# Side-chain choices in a nanobody against an Hpt domain

The target, from an Hpt domain-containing protein of Nitrospirota: MDKTMVLELPEALSRADGDQDFVLTLAELFLQESQKGAEAIRAALDRQDGAGLAAAAHKLKGSAMELCLPRLFESVKRLEELARRGELGEASSACADVEARLAEAHAALRDLIAGGFPS

The starting nanobody: DVQLVESGGGLVQPGGSLRLSCAASGFTSSISAMGWFRQAPGKEREFIGAIRWLTGRIYYAVSEKGRFTISRDNSKNTLYLQMNSLRPEDTAVYYCAAPTRRLIRVRERDSYSYWGQGTLVTVSS

The site was largely helical. The target's Phe22 and Leu26 offered a hydrophobic surface, flanked by acidic residues including Glu66 and the loop residues Asp17 and Asp19. The binder approached it with CDR2 and CDR3. Numbering is sequential along each chain and follows no antibody scheme.

All structures and binding outcomes were computed, and none was measured. Each trial made one edit to the incumbent, the best design so far, and only improvements were carried forward.

## CDR3 beside the target's Arg15

Trial 1 changed the binder's Ile104 to Val, where isoleucine had only grazed the target's Arg15 and Asp17. Predicted binding came out stronger than for the starting design, and Val104 was kept. Valine grazed the same residues, so the contacts did not explain the gain.

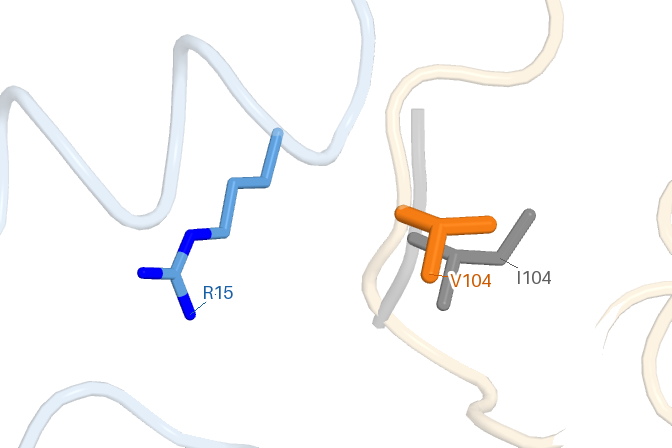
Ile104 to Val beside the target's Arg15, with the old side chain gray, the new one orange and the target blue. Throughout, dashed lines are the polar contacts of just the one model drawn; the description keeps to bonds found in a majority of the models.

Trial 2 changed Arg105 to His. The arginine had formed a salt bridge with the target's Glu11, hydrogen-bonded to Ser14 and lain against Arg15. This variant's computed binding was weaker than the incumbent's. Histidine packed against Ser14 and Arg15 and kept a backbone hydrogen bond, but losing both side-chain bonds probably outweighed any relief of repulsion from Arg15.

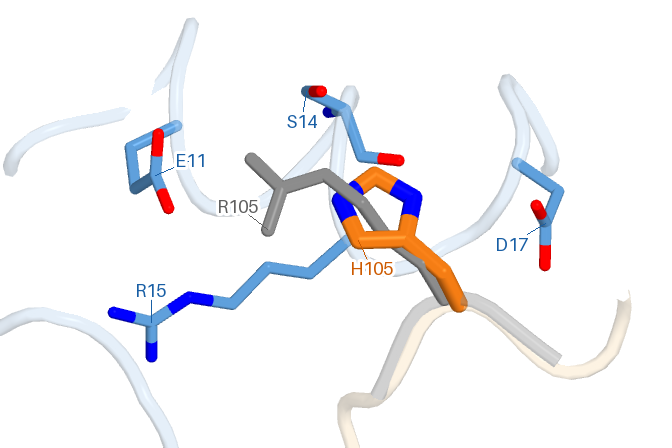
Arg105 to His, with the target's Glu11, Ser14, Arg15 and Asp17.

## CDR2 around the target's Phe22

Trial 3 changed Arg52 to Trp. The arginine had paired with the target's Asp17, hydrogen-bonded to the Arg15 backbone and rested against Ala16 and Phe22. Engagement was predicted to be severely impaired. The variant could not be placed reliably, perhaps because a bulky, neutral ring cannot replace a salt bridge.

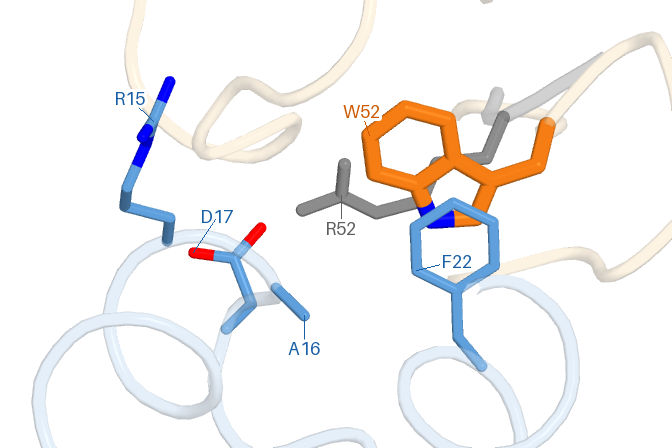
Arg52 to Trp, with the target's Arg15, Ala16, Asp17 and Phe22.

Trial 4 changed the same salt-bridging Arg52 to Asp. Modelled binding came out far weaker than for the incumbent. No dependable pose emerged, but a short acid would plausibly be repelled by the target's Asp17.

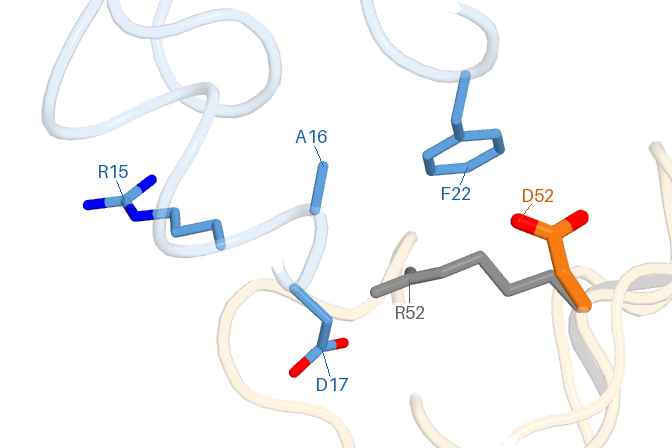
Arg52 to Asp, laid onto the earlier design's pose beside the target's Arg15, Ala16, Asp17 and Phe22.

Trial 5 changed Leu54 to Val, where leucine had covered the target's Phe22, Thr25 and Leu29. This variant's predicted binding was weaker. Valine, apparently too short, only brushed Phe22 and Thr25, and the binder's Arg101 also lost its packing against the target's Met65.

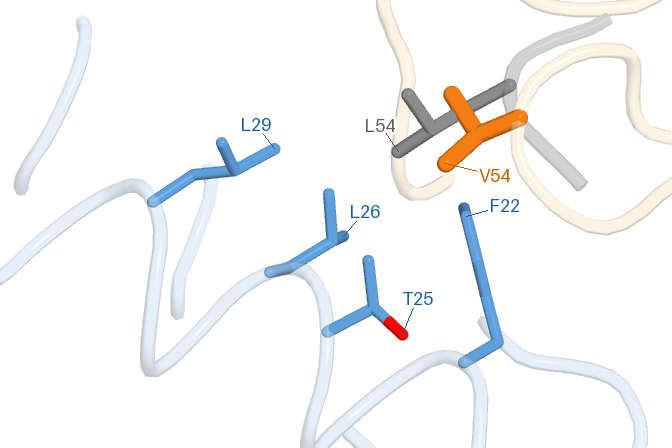
Leu54 to Val, with the target's Phe22, Thr25, Leu26 and Leu29.

Trial 6 changed Arg52 to Gln, again replacing a partner of the target's Asp17. Engagement was expected to suffer greatly. The model gave no trustworthy pose, suggesting that hydrogen-bonding ability without arginine's charge and reach was insufficient.

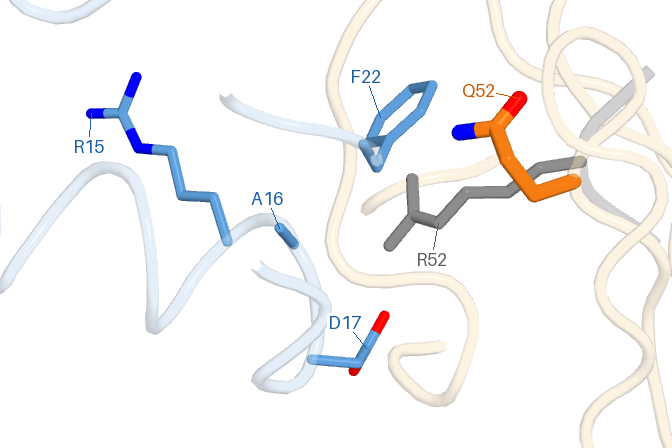
Arg52 to Gln, laid onto the earlier design's pose beside the target's Arg15, Ala16, Asp17 and Phe22.

Trial 7 changed Leu54 to Trp, over the target's Phe22, Thr25 and Leu29. Computed binding came out weaker. Tryptophan kept those contacts and added Leu26. Nearby, the binder's Arg52 and Thr55 gained hydrogen bonds, but its Arg57 lost a salt bridge to the target's Asp19. The large ring may have shifted CDR2 at a cost that the added contacts did not repay.

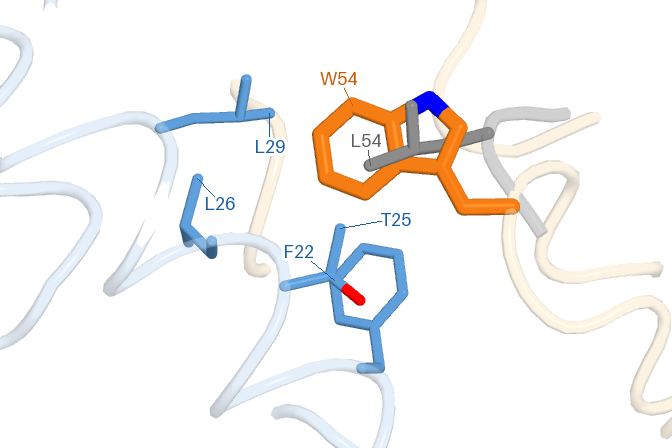
Leu54 to Trp, with the target's Phe22, Thr25, Leu26 and Leu29.

## Where CDR3 and CDR2 meet the helices

Trial 8 changed Arg102 to Asn in CDR3. The arginine had lain against the target's Leu26 and Glu66, holding the latter by a salt bridge and a backbone hydrogen bond. This variant's modelled binding was far weaker. Asparagine kept the packing and backbone bond but replaced the salt bridge with a hydrogen bond, which pointed to charge as the missing ingredient.

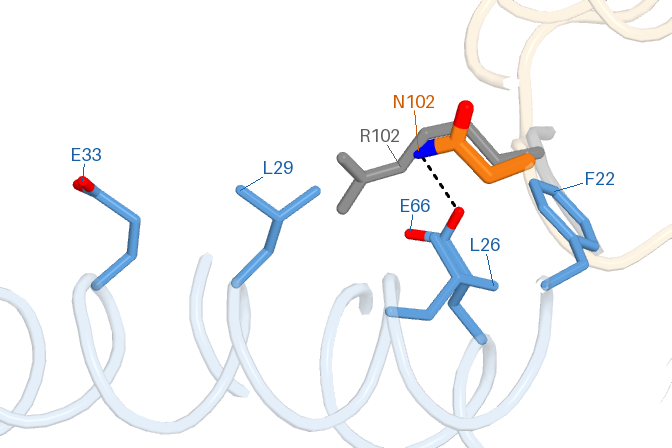
Arg102 to Asn, with target residues including Leu26, Glu33 and Glu66.

Trial 9 changed Leu103 to Ile. The leucine had nestled among the target's Ala12, Arg15, Ala16, Phe22, Leu26, Glu66 and Leu67. Engagement was predicted to fall sharply. Isoleucine reached only Phe22, Leu26 and Glu66, and the binder's Arg101 stopped packing against the target's Met65. Branching closer to the backbone probably kept this equally hydrophobic residue from filling the pocket.

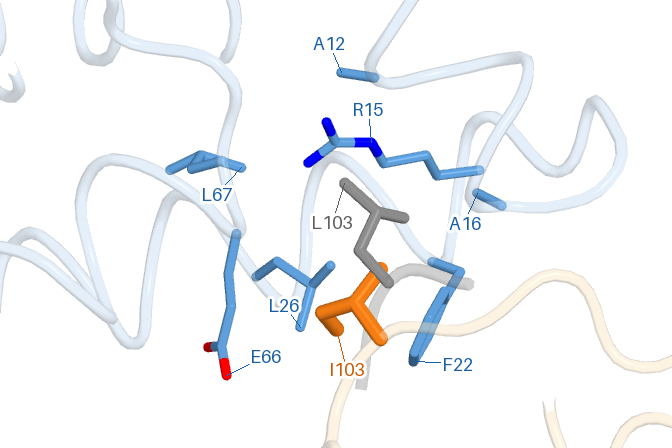
Leu103 to Ile, with target residues including Ala12, Phe22, Leu26 and Leu67.

Trial 10 changed Arg52 to Tyr in CDR2, where arginine had contacted the target's Arg15, Ala16, Asp17 and Phe22. Predicted binding came out far weaker. There was no reliable pose to inspect, but tyrosine, like the earlier replacements, lacked the positive charge that this position seemed to need.

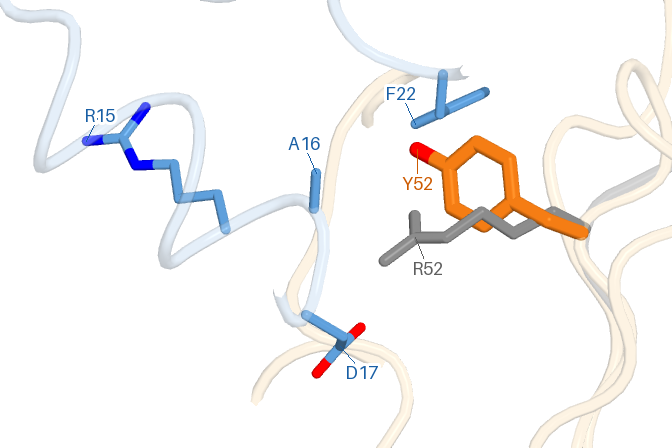
Arg52 to Tyr, laid onto the earlier design's pose beside the target's Arg15, Ala16, Asp17 and Phe22.

## The margins of the interface

Trial 11 changed Val104 to Thr, where valine had skimmed the target's Arg15 and Asp17. This variant's computed binding was weaker. The faint contacts were unchanged and offered no explanation. Since the two residues have similar shapes, the loop itself may prefer a nonpolar one.

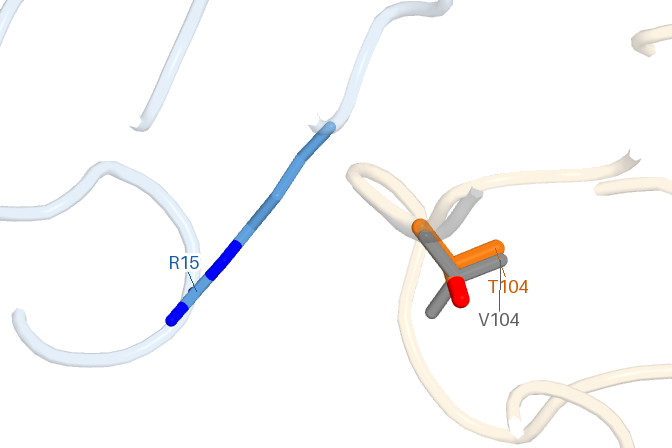
Val104 to Thr beside the target's Arg15.

Trial 12 changed Tyr59 to His in CDR2. The tyrosine had leaned on the target's Asp17 and hydrogen-bonded to Asp19. Engagement was predicted to be enhanced, and His59 joined Val104 in the incumbent. In this model histidine only brushed the target's Ala16 and Asp17, and the binder's Arg105 lost its backbone hydrogen bond to the target's Arg15. The contacts left the gain unexplained.

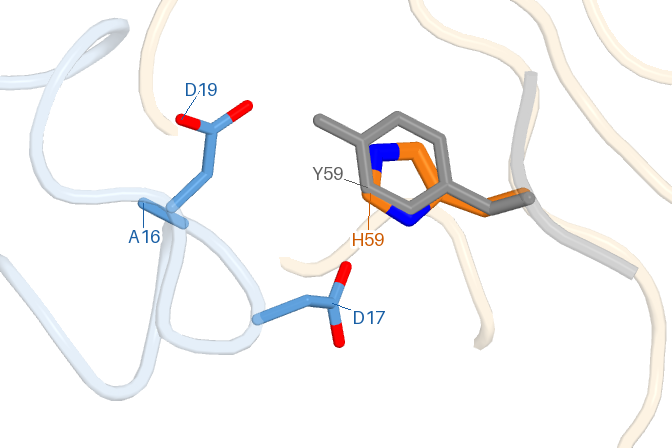
Tyr59 to His, with the target's Ala16, Asp17 and Asp19.

Trial 13 changed Glu108 to Arg, at a CDR3 position with no consistent target contact. Modelled binding came out weaker. Arginine found no lasting partner either, although the binder's Arg57 and Val106 gained contacts with the target's acidic loop. The cause was presumably indirect.

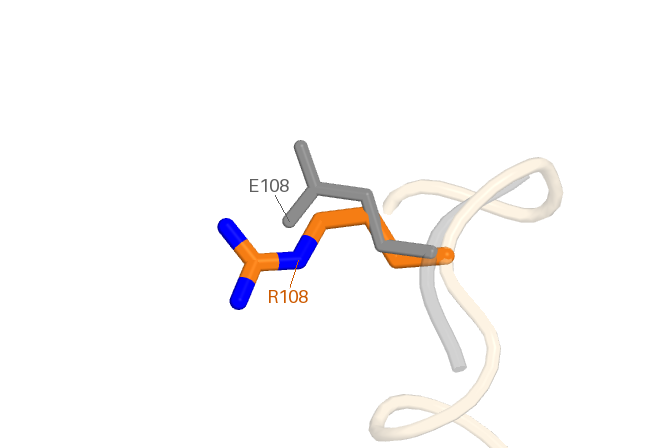
Glu108 to Arg, with no target residue near enough to draw.

Trial 14 changed Val104 to Tyr, where valine now only grazed the target's Arg15. This variant's predicted binding was far weaker. It could not be positioned with confidence. Taken together, the edits here suggested that a small nonpolar residue best supported the shape of CDR3.

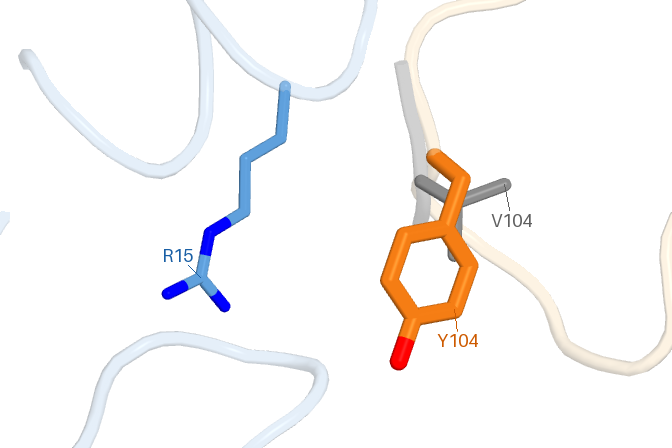
Val104 to Tyr beside the target's Arg15.

## CDR3 along the target's Glu66 helix

Trial 15 changed Arg102 to Ser. In this incumbent the arginine had packed against the target's Leu26 and formed salt bridges with Glu33 and Glu66. Engagement was expected to be greatly impaired. Serine made only glancing contact with Phe22, Leu26 and Glu66, and the binder's Leu54 lost its packing against the target's Leu29. New contacts from the binder's Arg57 and Arg105 apparently could not offset the missing charge and reach.

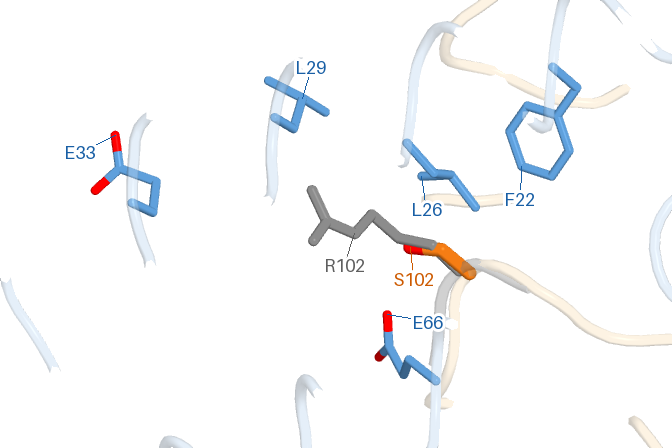
Arg102 to Ser, with target residues including Leu26, Glu33 and Glu66.

Trial 16 changed Arg101 to Phe, where arginine had scarcely reached the target's Met65 and Glu66. Computed binding came out stronger, and Phe101 was kept. The ring settled against Gly62, Met65 and Glu66. Glycine leaves a helix surface exposed, which probably suited a flat aromatic side chain.

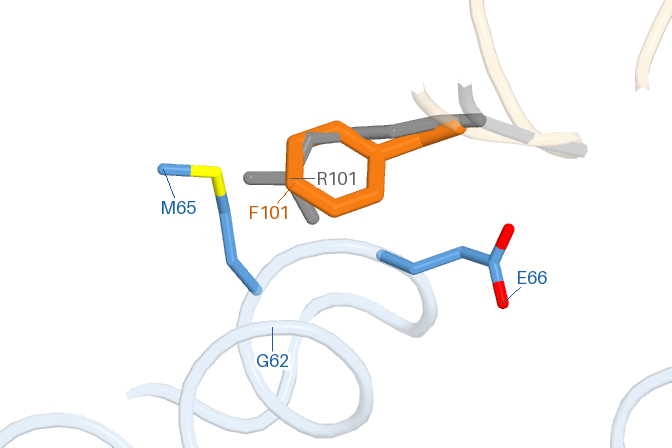
Arg101 to Phe, with the target's Gly62, Met65 and Glu66.

Trial 17 changed Phe101 to Val, on that same patch. This variant's modelled binding was weaker than the incumbent's. Valine packed only against the target's Glu66, and was seemingly too small to cover Gly62 and Met65.

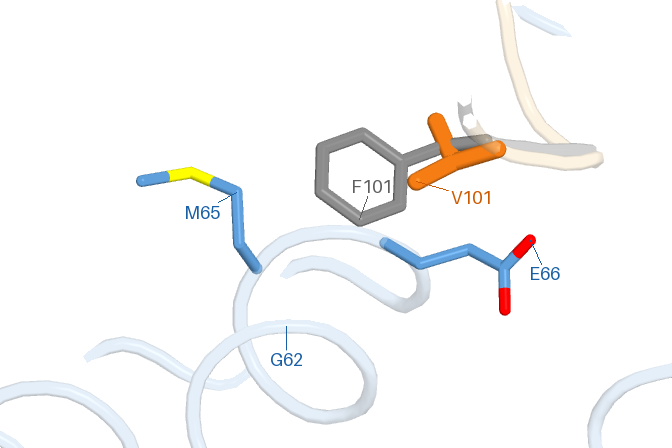
Phe101 to Val, with the target's Gly62, Met65 and Glu66.

## The whole interface

The best design combined Ile104 to Val, Tyr59 to His and Arg101 to Phe. Its interface was modelled with confidence, and its predicted binding was far stronger than the starting design's.

Its sequence: DVQLVESGGGLVQPGGSLRLSCAASGFTSSISAMGWFRQAPGKEREFIGAIRWLTGRIHYAVSEKGRFTISRDNSKNTLYLQMNSLRPEDTAVYYCAAPTFRLVRVRERDSYSYWGQGTLVTVSS

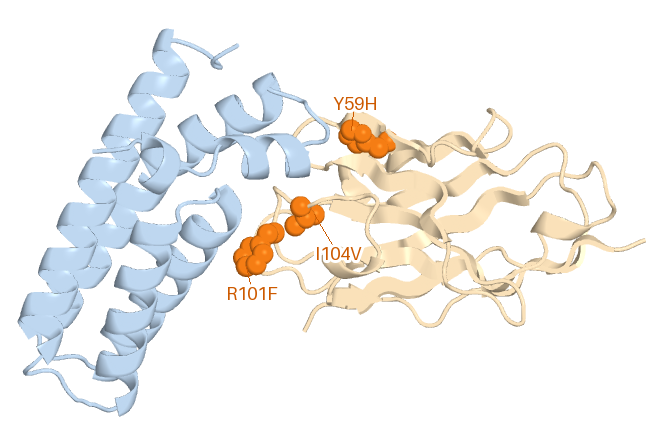
The final complex, with the target pale blue, the binder pale orange and the side chains that differ from the start as orange spheres.

The predictions favored a binder anchored by Arg52, Arg102 and Leu103. The arginines supplied long, positive side chains, the first for the target's Asp17 and the second for its Glu33 and Glu66, while leucine fitted the pocket beside the target's Phe22 and Leu26. Every replacement tried at these anchors carried a large predicted cost.

Around them, the models preferred a medium-sized hydrophobic leucine at binder position 54, an aromatic ring at 101 and an arginine at 105 within reach of the target's Glu11. They also favored histidine at 59 and valine at 104, for reasons the contacts did not reveal. They argued against removing the anchors' charges, moving the branch point at 103, shrinking or enlarging 54, adding bulk or polarity at 104, and reversing the charge at 108.